The target is an immunity protein Imm33 domain-containing protein.

Target sequence: MLWNFWNAWKIRKGIKKPIIFIENAGGCICTKSIFNGKTPIKWCFRVKSVAPEDNGWRFIGKSDSESYINIAENNVFLDFNTLANIDPSILMLYNMPVGTDLYIVKDKGKIRFFKTGTKEEIEIDYRSL

Starting antibody Fv: VH: EVQLVQSGAEVKKPGASVKVSCKASGYLSSRFALHWVRQAPGQGLEWIGYIHPSSGDTTYARKFQGRVTMTADTSTSTVYMELSSLRSEDTAVYYCARSSPQDMDSFPYWGQGTLVTVSS VL: DVQVTQSPSSLSASVGDRVTITCRSSQSLLDPDGDYELSWYLHKPGKAPQLLIYEASKRASGVPDRFSGSGSGTDFTLTISSLQPEDFATYYCQQYVSDHVTFGQGTKVEIK

Co-folded model of the target and the binder:
Amino acid sequence: MLWNFWNAWKIRKGIKKPIIFIENAGGCICTKSIFNGKTPIKWCFRVKSVAPEDNGWRFIGKSDSESYINIAENNVFLDFNTLANIDPSILMLYNMPVGTDLYIVKDKGKIRFFKTGTKEEIEIDYRSL
Amino acid sequence: EVQLVQSGAEVKKPGASVKVSCKASGYLSSRFALHWVRQAPGQGLEWIGYIHPSSGDTTYARKFQGRVTMTADTSTSTVYMELSSLRSEDTAVYYCARSSPQDMDSFPYWGQGTLVTVSS
Amino acid sequence: DVQVTQSPSSLSASVGDRVTITCRSSQSLLDPDGDYELSWYLHKPGKAPQLLIYEASKRASGVPDRFSGSGSGTDFTLTISSLQPEDFATYYCQQYVSDHVTFGQGTKVEIK
Repeated sequence: MLWNFWNAWKIRKGIKKPIIFIENAGGCICTKSIFNGKTPIKWCFRVKSVAPEDNGWRFIGKSDSESYINIAENNVFLDFNTLANIDPSILMLYNMPVGTDLYIVKDKGKIRFFKTGTKEEIEIDYRSL
Repeated sequence: EVQLVQSGAEVKKPGASVKVSCKASGYLSSRFALHWVRQAPGQGLEWIGYIHPSSGDTTYARKFQGRVTMTADTSTSTVYMELSSLRSEDTAVYYCARSSPQDMDSFPYWGQGTLVTVSS
Repeated sequence: DVQVTQSPSSLSASVGDRVTITCRSSQSLLDPDGDYELSWYLHKPGKAPQLLIYEASKRASGVPDRFSGSGSGTDFTLTISSLQPEDFATYYCQQYVSDHVTFGQGTKVEIK
């Protein structure tokens, strides 16, 4: 069996260069627990960019407490493509507008998105890439 | 630190309306729905509904449809719950409550409660 | 709407007793993530409710080890392994598997 685990580990260690899925995708923020492979991405939202290189995307892990998230040193700014090499599900989100706020659910190999704090499922339109 | 601070106690007559406020602190608070829950004297907890402060999305319990309106003012980090056509049965302590990133479906954070008394 | 029903409605126990409260739902509380969306709260007069257990079995921050939750599907249990004087309170279960939240009717735990 092929191990996407090994490719993600190599990306995290700097051994393997990330595949560029989206040219000039910009940078985003995720928690260190996501980057280090300790928890999957669970919560994603897009805010107004705070710098020219920031695409506004923010990613929070399933096991991240609010106190953990609120400590600046527990968050990393990284290229969106680098994070997509670790978790390709975020590629589906790239073109969604500022103000997007979604929970990711992995249901029997399917990736589903719900409006955060509701039970409303959102379908992502990949054709508008 | 997350804190939910509610407006003070209210005394109302039947048929009036009441508007209770809940001011949320904390860096991520605009990302979380604010729920309203009440407890009438001698009764259990009763969910009223929620508002998501950034989107304005609301969901109301069936019992309160048509009588409750929730609004948000993101500039002050405050949500409001307005209950109209008050009856004596609406006498209760009204709480706001918020979830957390670890579980959006439970409420670790609660306001101090607002007593609303409806009497002739 | 999903209904949740607690039993017993009240009980009396001594300090050190093992206490068990049950919550039954009208339908499965399994969410798409595979988690059970069932929470337990402690409520004392004049105070806001306190979250004890979320996702059926996970203790909230700062909650003592004597509180534990278990169950699956439609049947859930809160256990207090050794009742303390501060545990006398009313306990509520709460579901949020669909778009409406409901609470159980409550279980009052009185110390003999």

No experimental data stand behind the structures and binding outcomes given here; all are computed predictions.

## Step 1

The substitutions are H:M104→F + L:V97→I (H: and L: mark the antibody's heavy and light chains, each numbered sequentially; target residues have no prefix). H:M104 in CDR-H3 rests against W43, Y103 and T116, while L:V97 in CDR-L3 grazes K119.

Predicted affinity is flagged as up from the starting design, so this variant becomes the baseline. H:F104 contacts W43 and T116, and L:I97 stays peripheral. A rigid aromatic ring may suit the tryptophan better than flexible methionine, though neither substitution is tested alone.

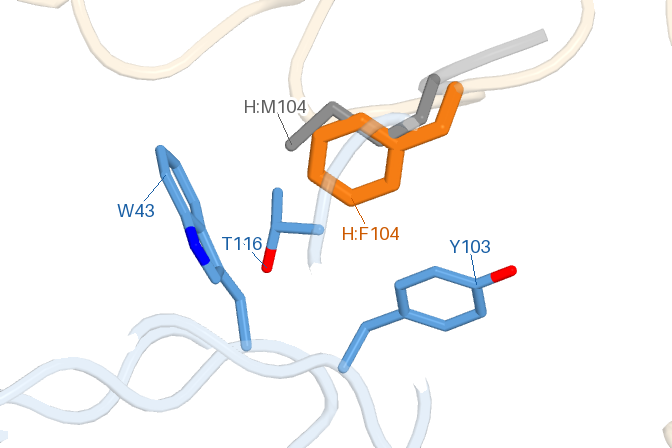
H:M104→F beside W43, Y103 and T116, with the old side chain gray, the new one orange and target residues blue. These views use one predicted model apiece and draw its polar contacts as dashes; the description keeps to bonds found in a majority of the models.

## Step 2

H:P101→A + H:D105→E alters CDR-H3. The proline sits against W43 on a strand and E66 and I69 on a helix; the aspartate forms a salt bridge with K119.

Carrying this pair, the modelled complex appears far less stable than the baseline. H:E105 keeps the bridge, but H:A101 reaches only W43, and L:D33 loses a hydrogen bond to the K106 backbone. Losing the proline ring probably costs both helix packing and loop rigidity.

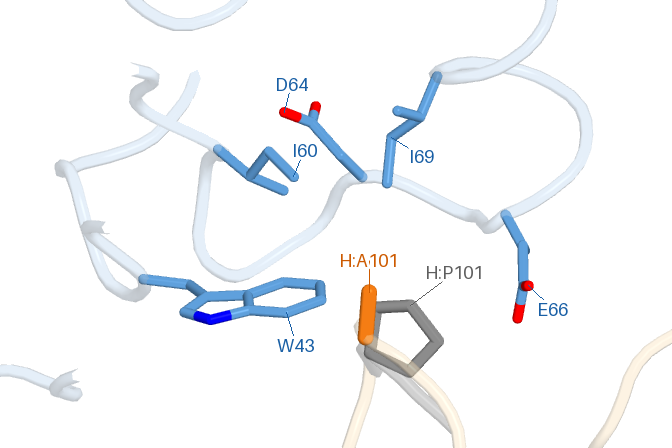
H:P101→A with target residues W43, E66 and I69.

## Step 3

H:R31→F + H:R98→E replaces two arginines. H:R31 in CDR-H1 lies against W43 and F45 and pairs with D101, while H:R98 in CDR-H3 pairs with E66.

Against the baseline in predicted binding, the variant is at a large disadvantage. It cannot be placed reliably on the target, so its contacts are unknown. Removing the positive partners of both carboxylates, and offering E66 a like charge, is a plausible cause.

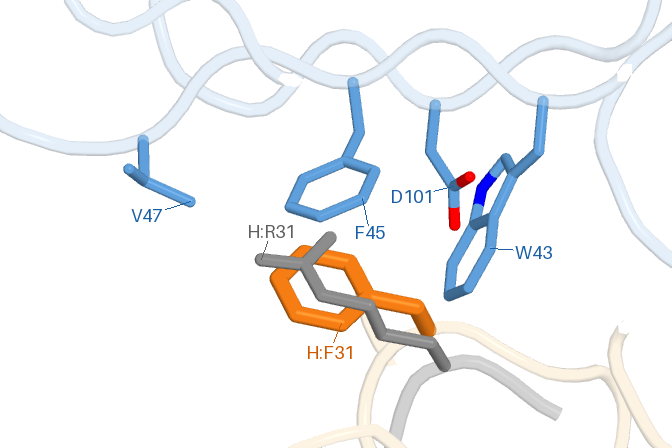
H:R31→F with target residues W43, F45 and D101.

## Step 4

H:H52→Y + L:Y96→W enlarges two rings. H:H52 in CDR-H2 only brushes T116; L:Y96 in CDR-L3 leans on K119 and hydrogen-bonds to it through its own backbone.

In summary, predicted binding moves sharply downward. H:Y52 meets T116 and hydrogen-bonds to D101, and L:W96 spreads across G117, T118 and K119, while L:D33 loses its bond to K106. The contacts, mostly gains, do not readily explain the drop.

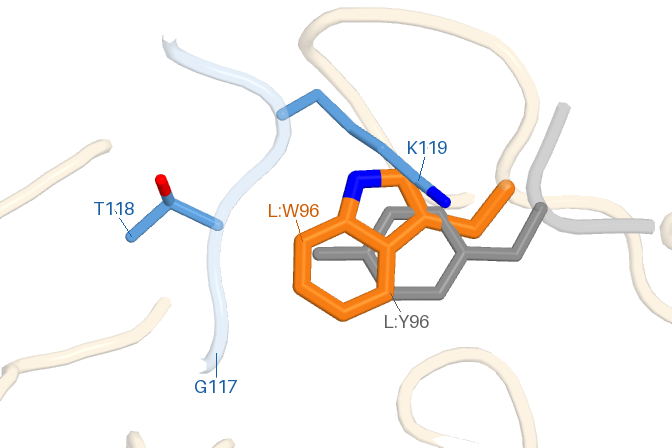
L:Y96→W beside target residues G117, T118 and K119.

## Step 5

Next is H:R31→K + L:D33→N. The arginine spans W43, F45 and D101. L:D33 in CDR-L1 forms a salt bridge with K42, touches V105 and hydrogen-bonds to the K106 backbone.

The predicted affinity flag points steeply down. H:K31 keeps the arginine's partners. L:N33 retains V105 and bonds to Y103, but the K42 and K106 links disappear, as does the bridge from L:D35 to K62. Removing a negative charge from this lysine-rich patch likely contributes.

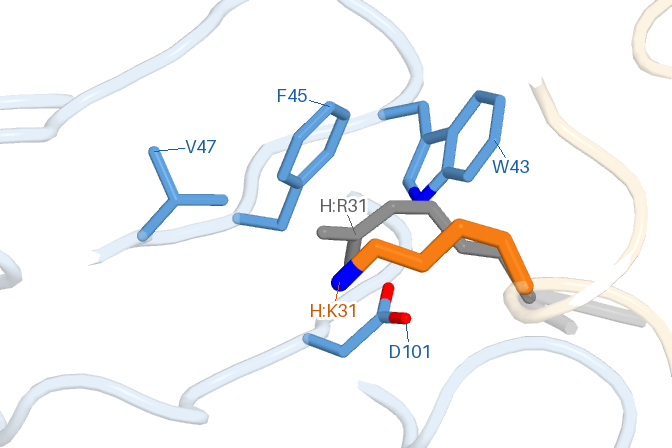
H:R31→K with target residues W43, F45 and D101.

## Step 6

H:R31→Y + L:D33→E changes the same positions, the first facing W43, F45 and D101, the second K42, V105 and K106.

With these substitutions, the computed complex looks much less stable than the baseline. L:E33 preserves the aspartate's contacts and adds a bridge to K62. H:Y31 extends its packing to V47 but cannot form a salt bridge with D101. That missing charge is the likelier cause, even though H:H52 picks up a hydrogen bond to D101.

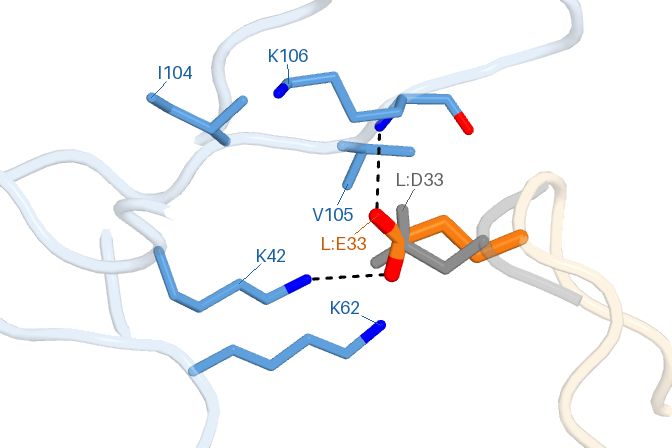
L:D33→E among target residues K42, K62, V105 and K106.

## Step 7

H:S100→A + L:S98→Y replaces serines in CDR-H3 and CDR-L3 that make only glancing contact with E66 and K119, respectively.

Variant versus baseline is roughly a tie in predicted binding, and the baseline stays. Both new side chains remain marginal, and H:L28 in CDR-H1 loses touch with I69. These positions probably engage the target too little for their size to matter much.

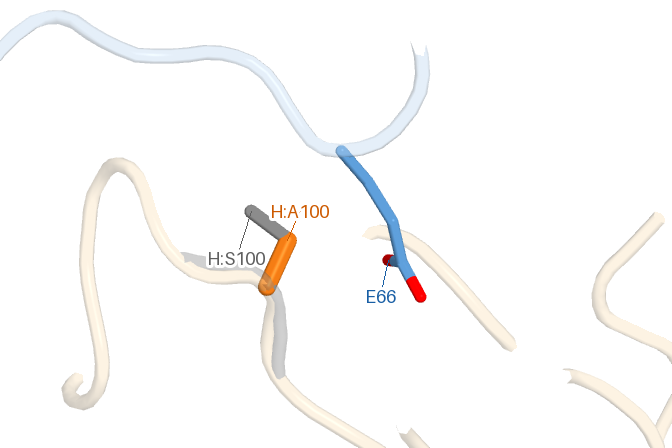
H:S100→A near target residue E66.

## Step 8

In H:R31→K + H:Y50→N, the outgoing arginine contacts W43, F45 and D101, and the CDR-H2 tyrosine rests on loop residue T118.

The direction of predicted binding is downward. H:K31 keeps the aromatic contacts but here misses D101, and H:N50 has no consistent partner. The bridge from H:D57 to K115 also goes, along with some packing by H:L28 and L:P32. Asparagine seems too short for T118, and lysine may be a less dependable partner for D101 than arginine.

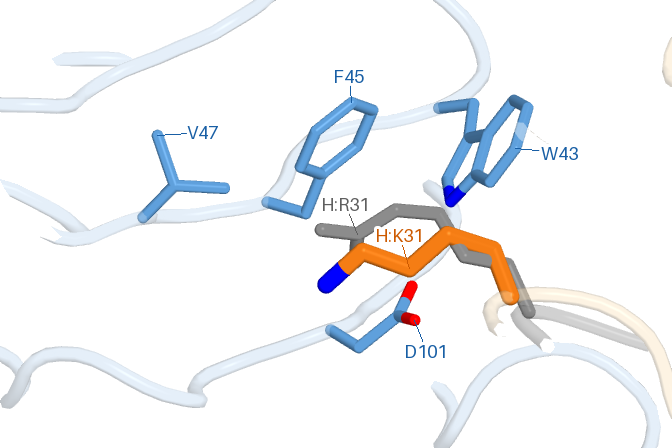
H:R31→K near target residues W43, F45, V47 and D101.

## Step 9

H:R31→L + H:D57→S exchanges two charged residues for neutral ones. H:R31 pairs with D101 alongside W43 and F45; H:D57 in CDR-H2 pairs with K115 while lying near the like-charged E120.

Predicted affinity is flagged as far down. H:L31 keeps only the aromatic contacts, H:S57 disengages, and CDR-L1 gives up contacts along V105 to D107. The lost salt bridges apparently outweigh any relief from repulsion by E120.

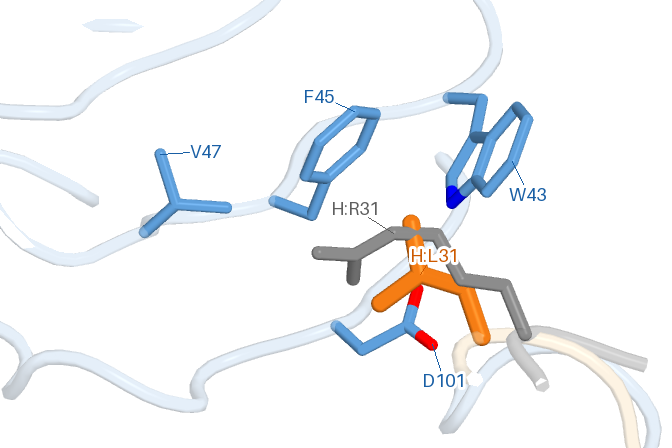
H:R31→L with target residues W43, F45 and D101.

## Step 10

This step makes H:A33→P + L:P32→L + L:D33→E. H:A33 in CDR-H1 touches G117. In CDR-L1, L:P32 lies on V105 and D107, and L:D33 engages K42, V105 and K106.

Carrying all three, the modelled complex appears more stable than the baseline and replaces it. Each new residue keeps its predecessor's partners, and H:F104 gains G117. Proline may stiffen CDR-H1 while the longer light-chain side chains fit the target strand better, but their shares cannot be separated. The presence of L:E33 here supports attributing the drop in step 6 to H:Y31.

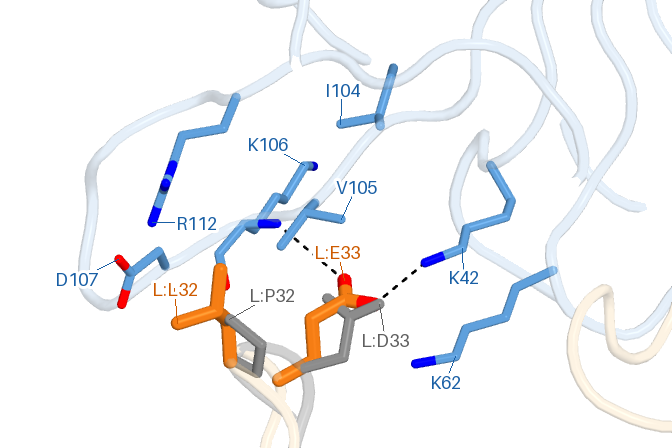
L:P32→L + L:D33→E with target residues K42, K62, V105, K106 and D107.

## Step 11

The substitutions are H:R31→Q + H:Q102→I + L:H100→P. H:R31 meets W43, F45 and D101, H:Q102 in CDR-H3 touches S65, and L:H100 in CDR-L3 has no regular partner.

Comparing predicted binding, the advantage goes to the baseline. H:Q31 keeps the aromatic packing but offers D101 only a neutral hydrogen bond. H:I102 covers S63 to S65, and L:P100 stays out of contact. The added loop packing may not repay the lost charge pair.

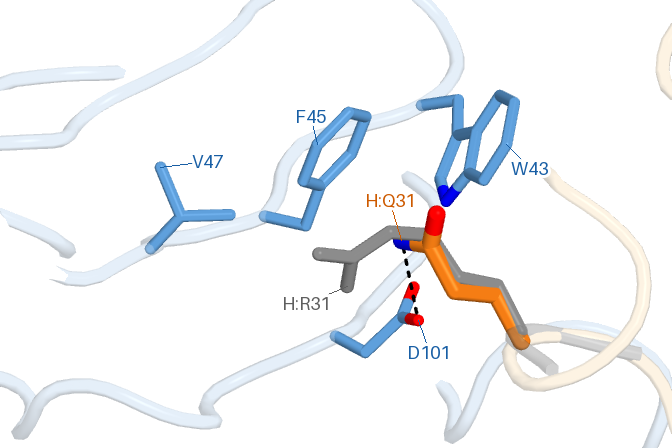
H:R31→Q with target residues W43, F45 and D101.

## Step 12

H:P101→N + H:F104→D makes CDR-H3 more polar. In the baseline, the proline contacts W43, E66 and I69, and the phenylalanine W43, Y103, T116 and G117.

Overall, predicted binding heads steeply downward. H:N101 keeps W43 and bonds to the D64 backbone but leaves the helix, while H:D104 retains only Y103. L:E33 also loses its K106 bond. Small polar side chains probably cover the nonpolar surface around W43 poorly.

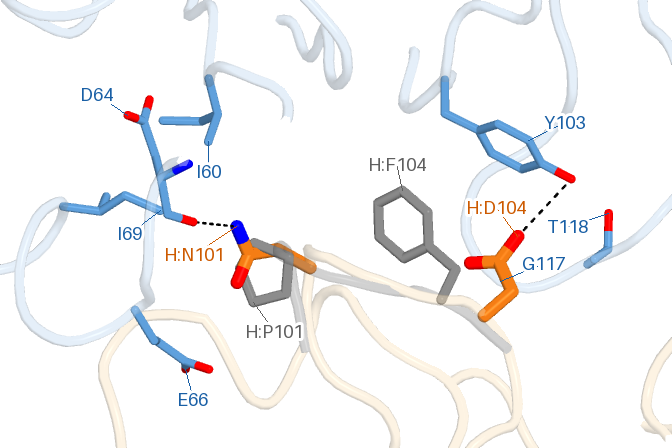
H:P101→N + H:F104→D with target residues D64, E66, I69, Y103 and G117.

## Step 13

H:Y50→F + L:S98→V removes two hydroxyls, from the tyrosine resting on T118 and the serine skimming K119.

The predicted affinity flag is about flat, and neither substitution is kept. H:F50 still lies on T118, L:V98 remains at the fringe, and L:E33 adds a bridge to K62 without evident net benefit. The ring at H:50 seems to matter more than its hydroxyl, consistent with step 8.

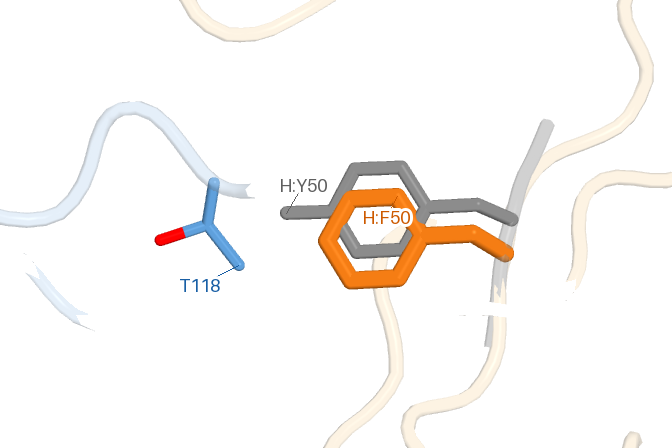
H:Y50→F beside target residue T118.

## Step 14

H:R31→N + L:S98→T replaces the arginine that meets W43, F45 and D101, and the serine just within reach of K119.

With this pair, the computed complex appears far less stable than the baseline. H:N31 touches the aromatics but not D101, and CDR-L1 gains F114 while losing its D107 and K106 contacts. L:T98 remains marginal, and variants with tyrosine or valine there tie, so the short, neutral H:N31 is the likelier cause.

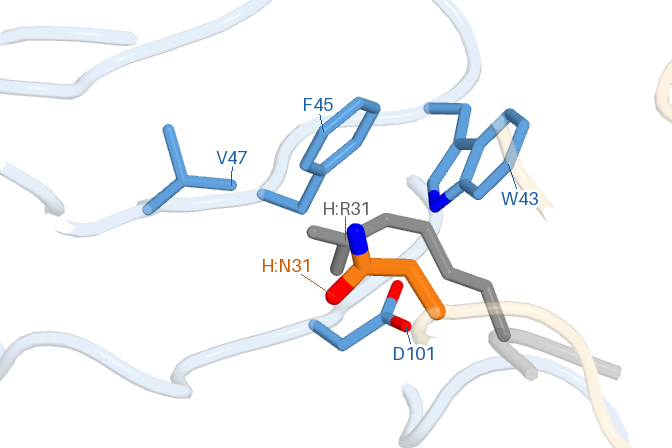
H:R31→N with target residues W43, F45 and D101.

## Step 15

H:P33→G + H:P101→V exchanges two prolines, one against G117 and the other against W43, E66 and I69.

Between variant and baseline, predicted binding strongly favors the baseline. H:G33 loses its hold on G117, as does H:F104. H:V101 contacts W43 and I60 but not the helix, and H:Y109 loses a hydrogen bond to E66. Despite new contacts elsewhere, both loops may be less well shaped for the target without their prolines.

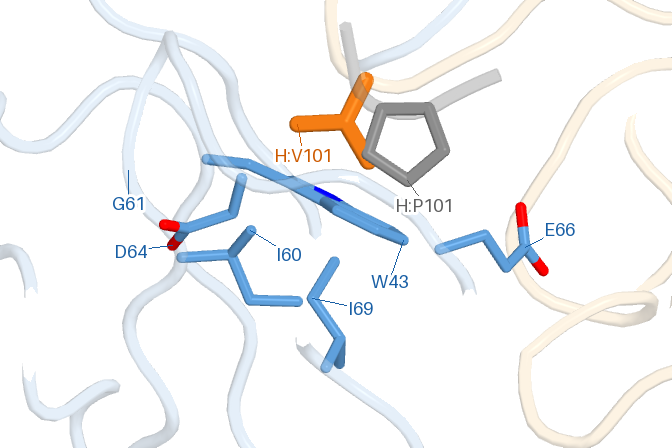
H:P101→V with target residues W43, I60, E66 and I69.

## Step 16

In H:R98→W + L:Y96→N + L:S98→Q, the outgoing arginine pairs with E66, the tyrosine lies along K119 and bonds to it through its backbone, and the serine grazes that lysine.

The net direction of predicted binding is sharply downward. The model settles on no trustworthy arrangement, so new contacts cannot be read. Step 3 also removes H:R98 and ends similarly, suggesting that the E66 bridge anchors the antibody, although other substitutions accompany it both times.

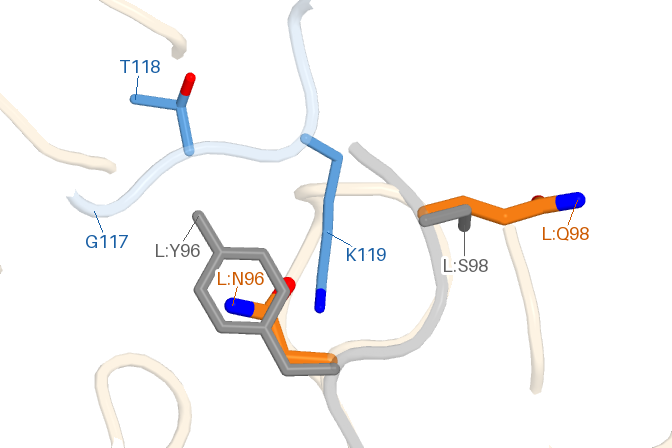
L:Y96→N + L:S98→Q with target residues G117, T118 and K119.

## Step 17

H:L34→I + H:S54→T changes residues in CDR-H1 and CDR-H2, neither of which consistently touches the target.

Predicted affinity is flagged as up, and both substitutions join the baseline. Neither new residue makes lasting contact either, so the contacts do not explain the gain. These β-branched side chains might steady the neighboring loops.

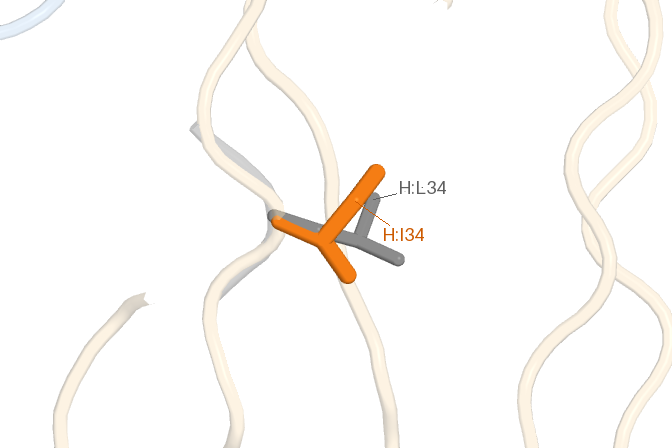
H:L34→I, with no target residue close enough to be drawn.

## The resulting design

The best design comes from step 17 and is predicted to bind far better than the start, with a confidently modelled interface. It carries H:A33→P + H:L34→I + H:S54→T + H:M104→F + L:P32→L + L:D33→E + L:V97→I.

Final sequence: VH: EVQLVQSGAEVKKPGASVKVSCKASGYLSSRFPIHWVRQAPGQGLEWIGYIHPTSGDTTYARKFQGRVTMTADTSTSTVYMELSSLRSEDTAVYYCARSSPQDFDSFPYWGQGTLVTVSS VL: DVQVTQSPSSLSASVGDRVTITCRSSQSLLDLEGDYELSWYLHKPGKAPQLLIYEASKRASGVPDRFSGSGSGTDFTLTISSLQPEDFATYYCQQYISDHVTFGQGTKVEIK

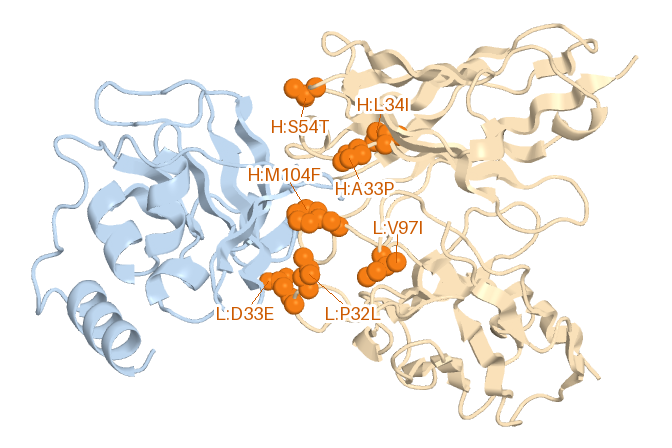
The whole final complex, with the target pale blue, the antibody pale orange and side chains that differ from the start as orange spheres.

## What the predictions favor

Every step changes several residues, so preferences at single positions are inferences. The predictions favor close packing around W43, supplied by H:L28, H:F32, H:P101 and an aromatic H:F104. Proline at H:101 also reaches the helix at E66 and I69, which alanine, asparagine and valine do not.

Around this center they favor complementary charges. H:R31 pairs with D101 while lying on W43 and F45, and every variant replacing it falls behind, even with lysine. H:R98 pairs with E66. Acidic residues answer the target's lysines: L:E33 for K42, L:D35 for K62, H:D57 for K115 and H:D105 for K119.

Along the loop from T116 to K119, the favored design places H:P33 on G117, an aromatic H:50 on T118 and L:Y96 on K119. On the nearby strand, L:L32 covers V105 and D107. H:100 and L:98 appear tolerant, and conservative substitutions outside the contact surface can help.

The predictions argue against removing either arginine, neutralizing the acidic partners, replacing H:P101, putting small polar residues against W43, or enlarging rings merely to add contacts.